# Designing a minibinder against a Pseudomonas Rap1a immunity protein domain-containing protein

Target, the Rap1a immunity protein domain-containing protein: MKAWIGATAIIGTLASGSAMALDGNGLLSSCQTTIKYSEGDKNVSAFDVGQCTGMVDGVEGAILVLNDSVTSNMKTCYPVAGTTNIQKARIVVKYLQEHPDQLHLPASMLTVIAYMGAFPCKK

Starting binder: LIDVIRTQIPLLKRALDNDDDPKYIRILLVALVVDTAALIGQPPEGDTPEGRRVIREAIEAIERVLNR

Co-folded model of the target and the binder:
């Protein structure tokens, strides 16, 4: 009984955070936390680190998979070689800090835009 | 999450109907794929009748891009 009550409370708390529209505000906060974690601050929310990491890695994965499935005019010029999740987080944080007027937009959309700006196609 | 996807679907469909800038269509496509995958991975919200309908509609819009 006690373990079930604790598990229920944890599930309810998580639902309030991740199920509500993740936007640029949430992404900025979670990726700033992730960068702090990478710099040695281990007193951080694992949920925030996972949220940032999941978004930046998931968007990269979608880009790479979709690049082979769309016509050449819709491809993105994303580097194939080993960007790190922290590099991706820094790219996203820089973009979001530079565009506070866009923070209400979906986190996934802003992440794609940030990557396209950081990795422009060769002219 | 359902609400985010519900607003993204018409944006992608409108961009396809208008033959908008391919980079804009690409941004909408990637965002929709990511958010739809996230909804599928969250059974409480994704397993509701509304969640399943939104996922199906998102997949249909994605297929329109891939079939161009």
């Amino acid at each position: 009984m006690k373990a079930w009550i604790g598990a229920t409370a944890i599930i309810g708390t998580l639902a309030s955070g991740s199920a509500m529209a993740l936007d640029g505000n949430g992404l900025l906060s979670s990726c700033q936390t992730t960068i702090k974690y990478s710099e040695g601050d281990k007193n951080v929310s694992a949920f925030d680190v996972g949220q940032c990491t999941g978004m930046v890695d998931g968007v990269e994965g979608a880009i790479l998979v979709l690049n082979d499935s769309v016509t050449s005019n819709m491809k993105t010029c994303y580097p194939v070689a080993g960007t790190t999740n922290i590099q991706k987080a820094r790219i996203v944080v820089k973009y979001l800090q530079e565009h506070p007027d866009q923070l209400h937009l979906p986190a996934s959309m802003l992440t794609v835009i940030a990557y396209m700006g950081a990795f422009p196609c060769k002219k | 999450l359902i609400d985010v996807i519900r607003t993204q679907i018409p944006l992608l469909k409108r961009a396809l109907d208008n033959d908008d800038d391919p980079k804009y269509i690409r941004i909408l496509l990637v965002a929709l794929v990511v958010d739809t995958a996230a909804l599928i991975g969250q059974p409480p919200e994704g397993d509701t009748p509304e969640g399943r309908r939104v996922i199906r509609e998102a997949i249909e819009a994605i297929e329109r891009v891939l079939n161009r």

All structures and outcomes here were predicted by computer, and none was tested experimentally.

1. Val30Ala, in helix 2 of the binder, was predicted to be harmless. Valine had rested against the target's Ile63 and Val112, while the smaller alanine reached only Val112. The contact with Ile63 therefore seemed dispensable. With nothing gained, the starting binder remained the template, meaning the best design so far, on which each new one was built.

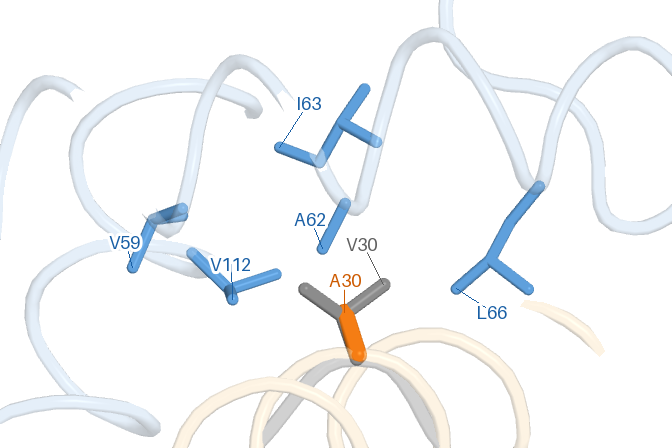
Val30Ala near the target's Ile63 and Val112, with the old side chain gray, the new one orange and target residues blue. Only one of the repeated predictions is pictured each time, with dashes for its possible hydrogen bonds; the description keeps to bonds found in a majority of the models.

2. With Arg26Phe, also in helix 2, predicted affinity fell. Arginine had hydrogen-bonded to the target's Asn67 and to the backbone of Ile63 and Met74. Phenylalanine lay among the target's Ile63, Leu66, Val70, Met74, Thr76 and Met116, but its rigid ring apparently did not make up for those bonds. The binder's helix 4 also lost contact with the target's Ser69 and Met74. The edit was dropped.

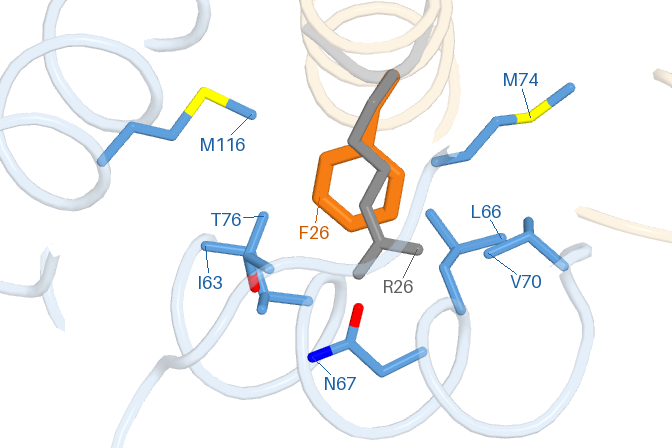
Arg26Phe among the target's Ile63, Asn67, Met74 and Met116.

3. Asp35Glu, further along helix 2, was predicted to be harmful and was not kept. Both acids hydrogen-bonded to the target's Ser108, so no lost contact explained the result. The longer, more flexible glutamate may have fitted this spot less well.

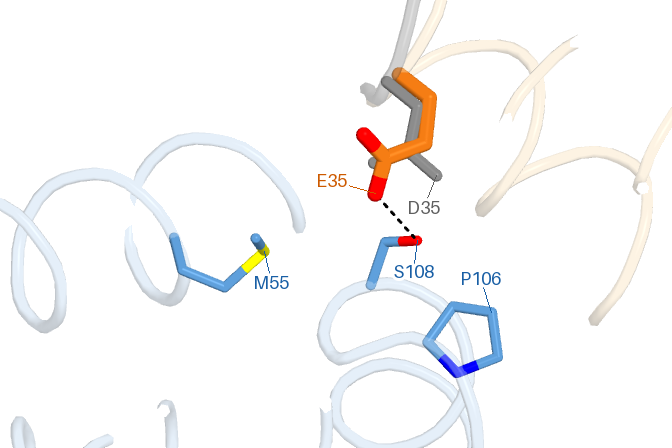
Asp35Glu beside the target's Met55, Pro106 and Ser108.

4. Leu1Lys, at the binder's N-terminus, raised predicted affinity. Leucine had grazed the target's Ala19, and lysine only brushed Met20 and Leu22. Elsewhere, the binder's Thr36 and Ile40 gained contact with the target's Ile11, and binder Ala37 with target Leu14, so the benefit may have been indirect. This design became the template.

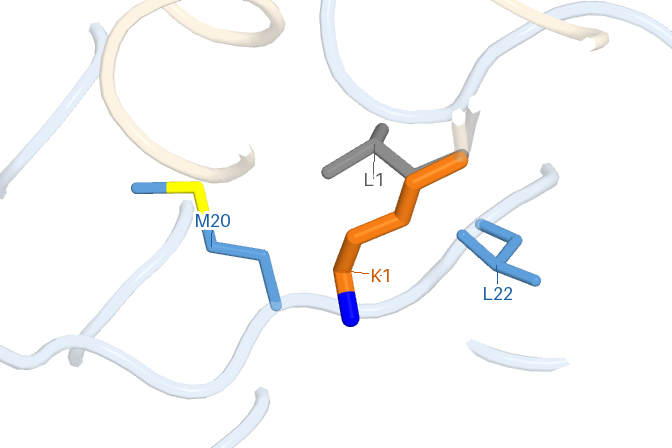
Leu1Lys near the target's Met20 and Leu22, with the old binder overlaid on the new pose.

5. Arg26Met lowered predicted affinity. In this template, arginine had hydrogen-bonded to the backbone of the target's Lys75. Methionine traded that bond for nonpolar contact with the target's Leu66, Val70 and Met116, while staying beside Met74 and Thr76. The binder also shifted, losing contacts with the target's Pro106, Ile11 and Leu14, which may have outweighed the gains. The template was unchanged.

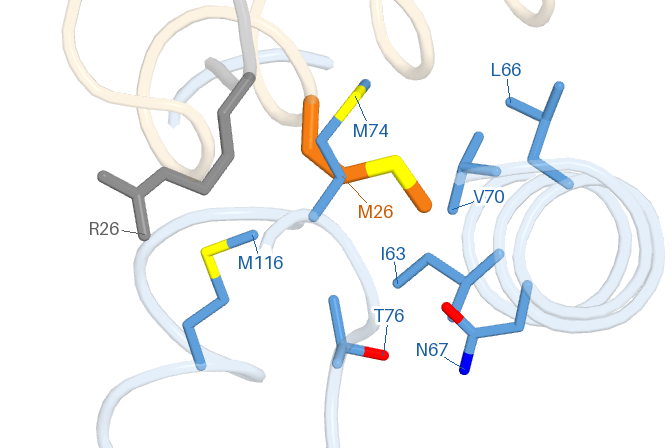
Arg26Met among the target's Leu66, Val70 and Met74, with the old binder overlaid on the new pose.

6. Arg26Met/Gly46Ser left predicted affinity about level. The binder again shifted, and methionine found the same neighbors as in design 5. In helix 3, where glycine had made no lasting contact, serine hydrogen-bonded to the side chain and backbone of the target's Asp57. These bonds plausibly offset the cost of Arg26Met alone, but the pair was not adopted.

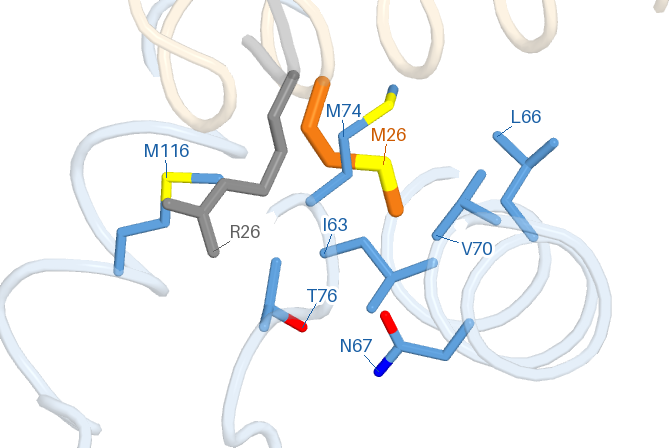
Arg26Met beside the target's Leu66, Met74 and Thr76.

7. Arg26Met/Ala38Gln was predicted to be helpful. In a shifted pose, methionine again settled against the target's Leu66, Val70, Met74, Thr76 and Met116. In helix 2, Ala38 had touched the target's Met20, whereas glutamine just reached Met55. Comparison with design 5 pointed to Ala38Gln as the difference, although so faint a contact hardly explained it. Both edits joined Lys1 in the template.

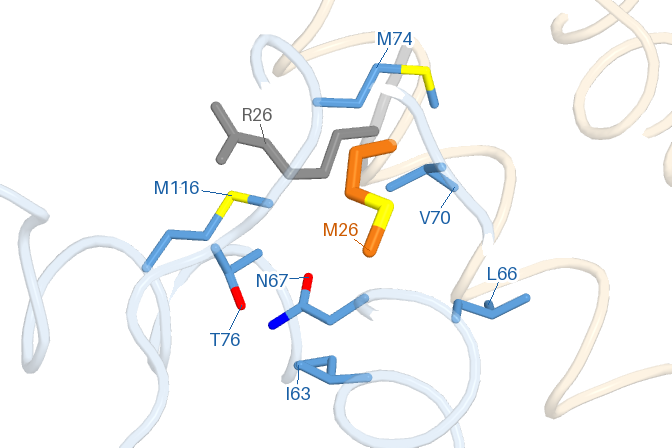
Arg26Met surrounded by the target's Leu66, Val70, Met74 and Met116.

8. With the reversion Lys1Leu, predicted affinity fell. Lysine had no stable partner in this template, while leucine formed a backbone-to-backbone hydrogen bond with the target's Ala19. The contacts did not account for the decline, showing that an added bond need not improve a design. Lys1 stayed.

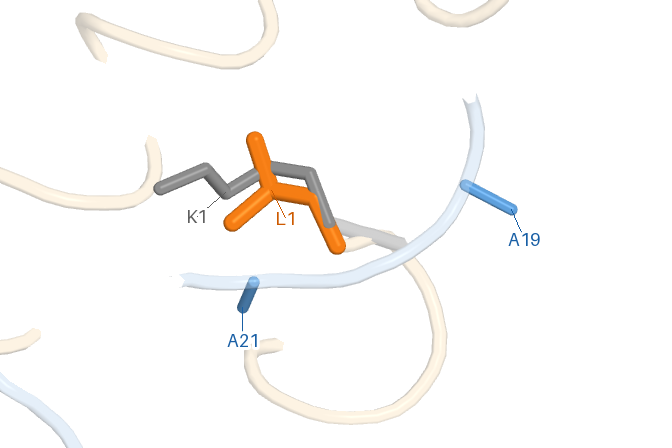
Lys1Leu next to the target's Ala19 and Ala21.

9. The reversion Met26Arg was predicted to be harmful. Arginine regained its bond to the backbone of the target's Lys75 but gave up Leu66, Val70 and Met116, and the binder's Pro22, Ile27 and Val30 lost nonpolar contacts too. With Gln38 present, covering this greasy patch seemed worth more than the hydrogen bond, reversing the preference of design 5. Met26 was retained.

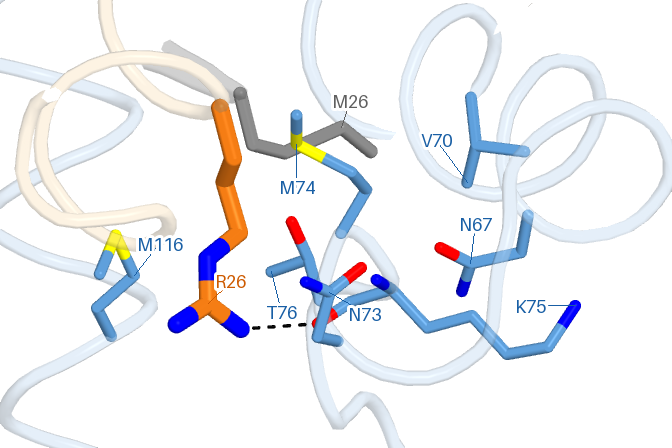
Met26Arg near the target's Met74, Lys75 and Thr76.

10. Glu45Leu, in helix 3, was predicted to be harmless. Neither side chain engaged the target consistently, which probably explained why removing the charge mattered little. The template stood.

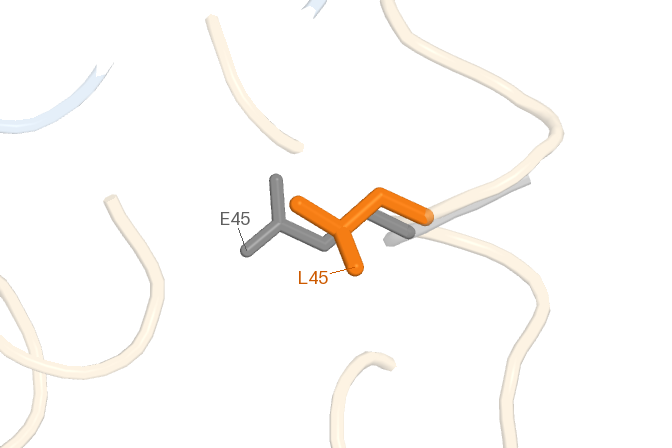
Glu45Leu, with no target residue close enough to be drawn.

11. With Lys1Leu/Glu45Leu/Val54Thr, predicted affinity rose. Leucine at position 1 lightly touched the target's Ala19 and Ala21, where lysine had lacked a partner. Position 45 and position 54, in helix 4, made no lasting contact before or after, so the contacts left the gain unexplained. Singly, Lys1Leu had been unfavorable and Glu45Leu neutral, and Val54Thr had not been tried alone, so the credit belonged to the combination. It became the template.

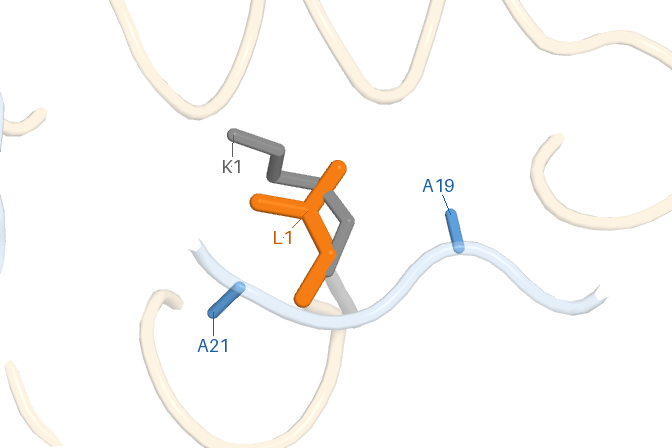
Lys1Leu alongside the target's Ala19 and Ala21.

12. Asp35Leu was predicted to be very harmful. Leucine resembles aspartate in size, but its side chain cannot hydrogen-bond, and it merely skimmed the target's Ala21 and Ser108. The backbone of the binder's Ala31 picked up a bond to that serine without rescuing the design. Losing aspartate's polar partnership was the likely cause, and Asp35 stayed.

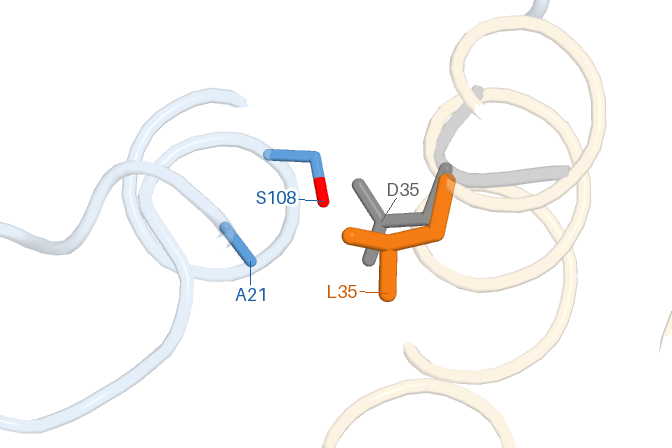
Asp35Leu by the target's Ala21 and Ser108.

13. Ala31Glu/Val33Ala, both in helix 2, sent predicted affinity sharply down. Glutamate still lay against the target's Ser108 and Met109, but brought bulk and charge to where a methyl group had sat. At position 33, alanine kept only a trace of valine's contact with the target's Leu66. Either edit could have been responsible, and neither was kept.

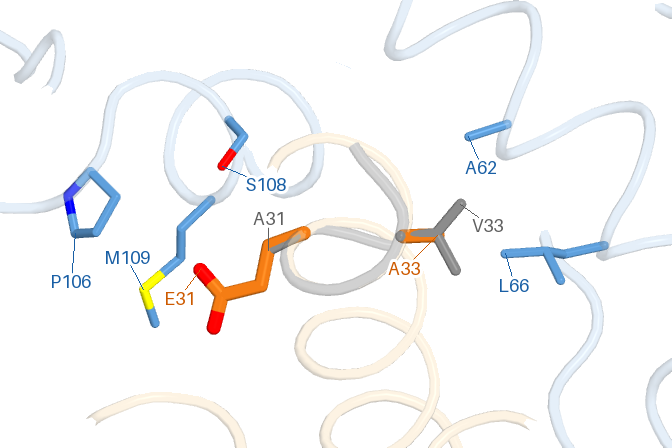
Ala31Glu/Val33Ala facing the target's Leu66, Ser108 and Met109.

14. Thr7Ser/Ile40Leu/Leu45Ala, spread over helices 1, 2 and 3, was predicted to be strongly harmful. None of the old residues had held a regular contact, and of the new ones only Ala45 grazed the target, at Asp57. The binder's helix 4, however, exchanged contacts with the target's Ser69 and Met74 for others with its Val65 and Leu66. The helices may have been seated differently, but no single edit could be blamed. All were discarded.

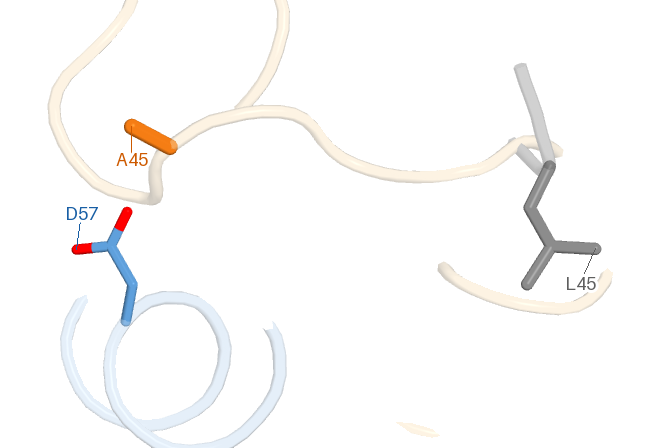
Leu45Ala near the target's Asp57, with the old binder overlaid on the new pose.

15. After Asp35Thr/Gln42Val, predicted affinity fell steeply. Threonine preserved the hydrogen bond to the target's Ser108, and loop position 42 had no steady partner either way. Together with designs 3 and 12, this suggested that aspartate's charge and length both mattered, though an effect of Gln42Val could not be excluded. The template was retained.

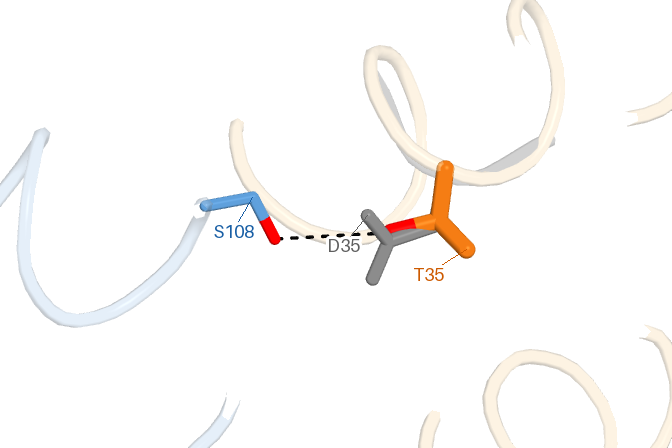
Asp35Thr beside the target's Ser108.

16. Leu1Ala/Ala31Lys was predicted to be highly harmful. Position 1 only moved its faint contact from the target's Ala19 and Ala21 to Ser18. Lysine at 31 kept the target's Met109 but traded Ser108 for Pro106, while the binder's Asp35 lost its hydrogen bond and Val4 its contacts. The long side chain may have crowded its neighbors off the target, although the edits were not separated. Neither was carried forward.

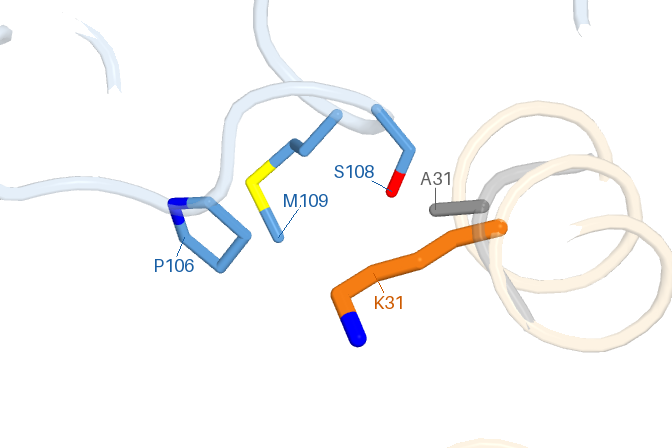
Ala31Lys against the target's Pro106, Ser108 and Met109.

17. Leu1Ile/Val4Gly/Val34Leu brought a large fall in predicted affinity. Isoleucine formed a backbone bond with the target's Ala19, but glycine, in helix 1, lost valine's contacts with the target's Ala21 and Pro106, and may also have loosened the helix. At position 34 in helix 2, the larger leucine kept the target's Val59 but left Ser108 for Gly58. The loss could not be assigned to one edit, and all were dropped.

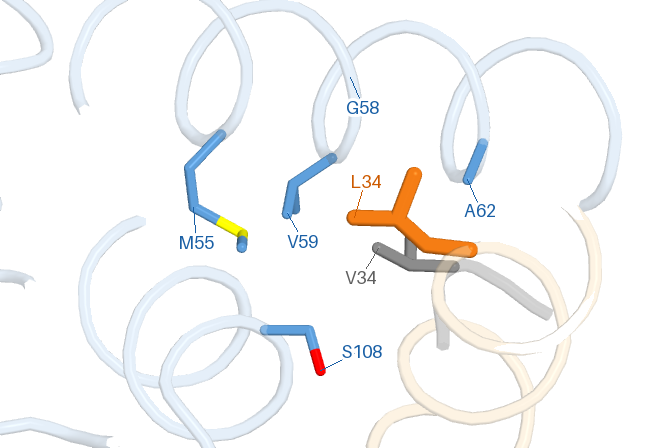
Val34Leu near the target's Gly58, Val59 and Ser108.

The best overall was design 11, with predicted affinity far above that of the starting binder and a confidently modelled interface. Because position 1 had returned to leucine, its net edits were Arg26Met/Ala38Gln/Glu45Leu/Val54Thr.

Final binder: LIDVIRTQIPLLKRALDNDDDPKYIMILLVALVVDTAQLIGQPPLGDTPEGRRTIREAIEAIERVLNR

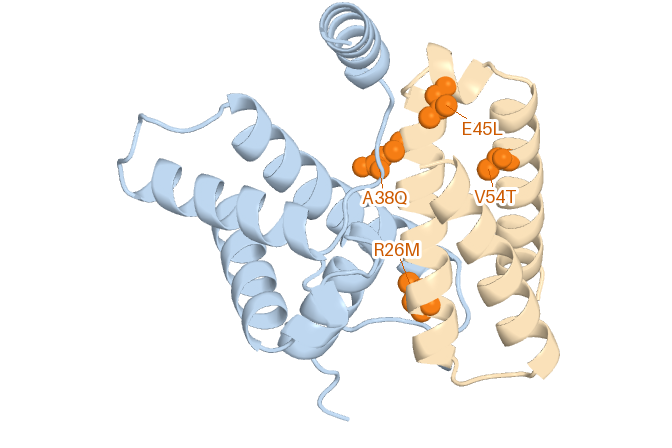
The final complex, with the target pale blue, the binder pale orange and side chains that differ from the start as orange spheres.

The predictions favored a binder that laid a largely nonpolar helix 2 across the target's hydrophobic helical surface. Binder Met26 covered the target's Leu66, Val70, Met74 and Met116, but was preferred to arginine only with Gln38 present. Binder Ile27, Leu29, Val30, Val33 and Val34 extended this face over the target's Val59, Ile63, Leu66, Val112 and Ile113, with alanine tolerated at 30. Binder Val4, Val65 and Leu66 added nonpolar support from helices 1 and 4.

Around the target's Ser108, the predictions favored the short, acidic Asp35 and, less certainly, the small Ala31. They argued against lengthening position 35 or removing its charge, and against phenylalanine at 26. On the evidence of combined edits only, they also discouraged large charged residues at 31, trimming 4 or 33, and enlarging 34. Peripheral positions such as 1 followed no fixed rule and were best judged in combination.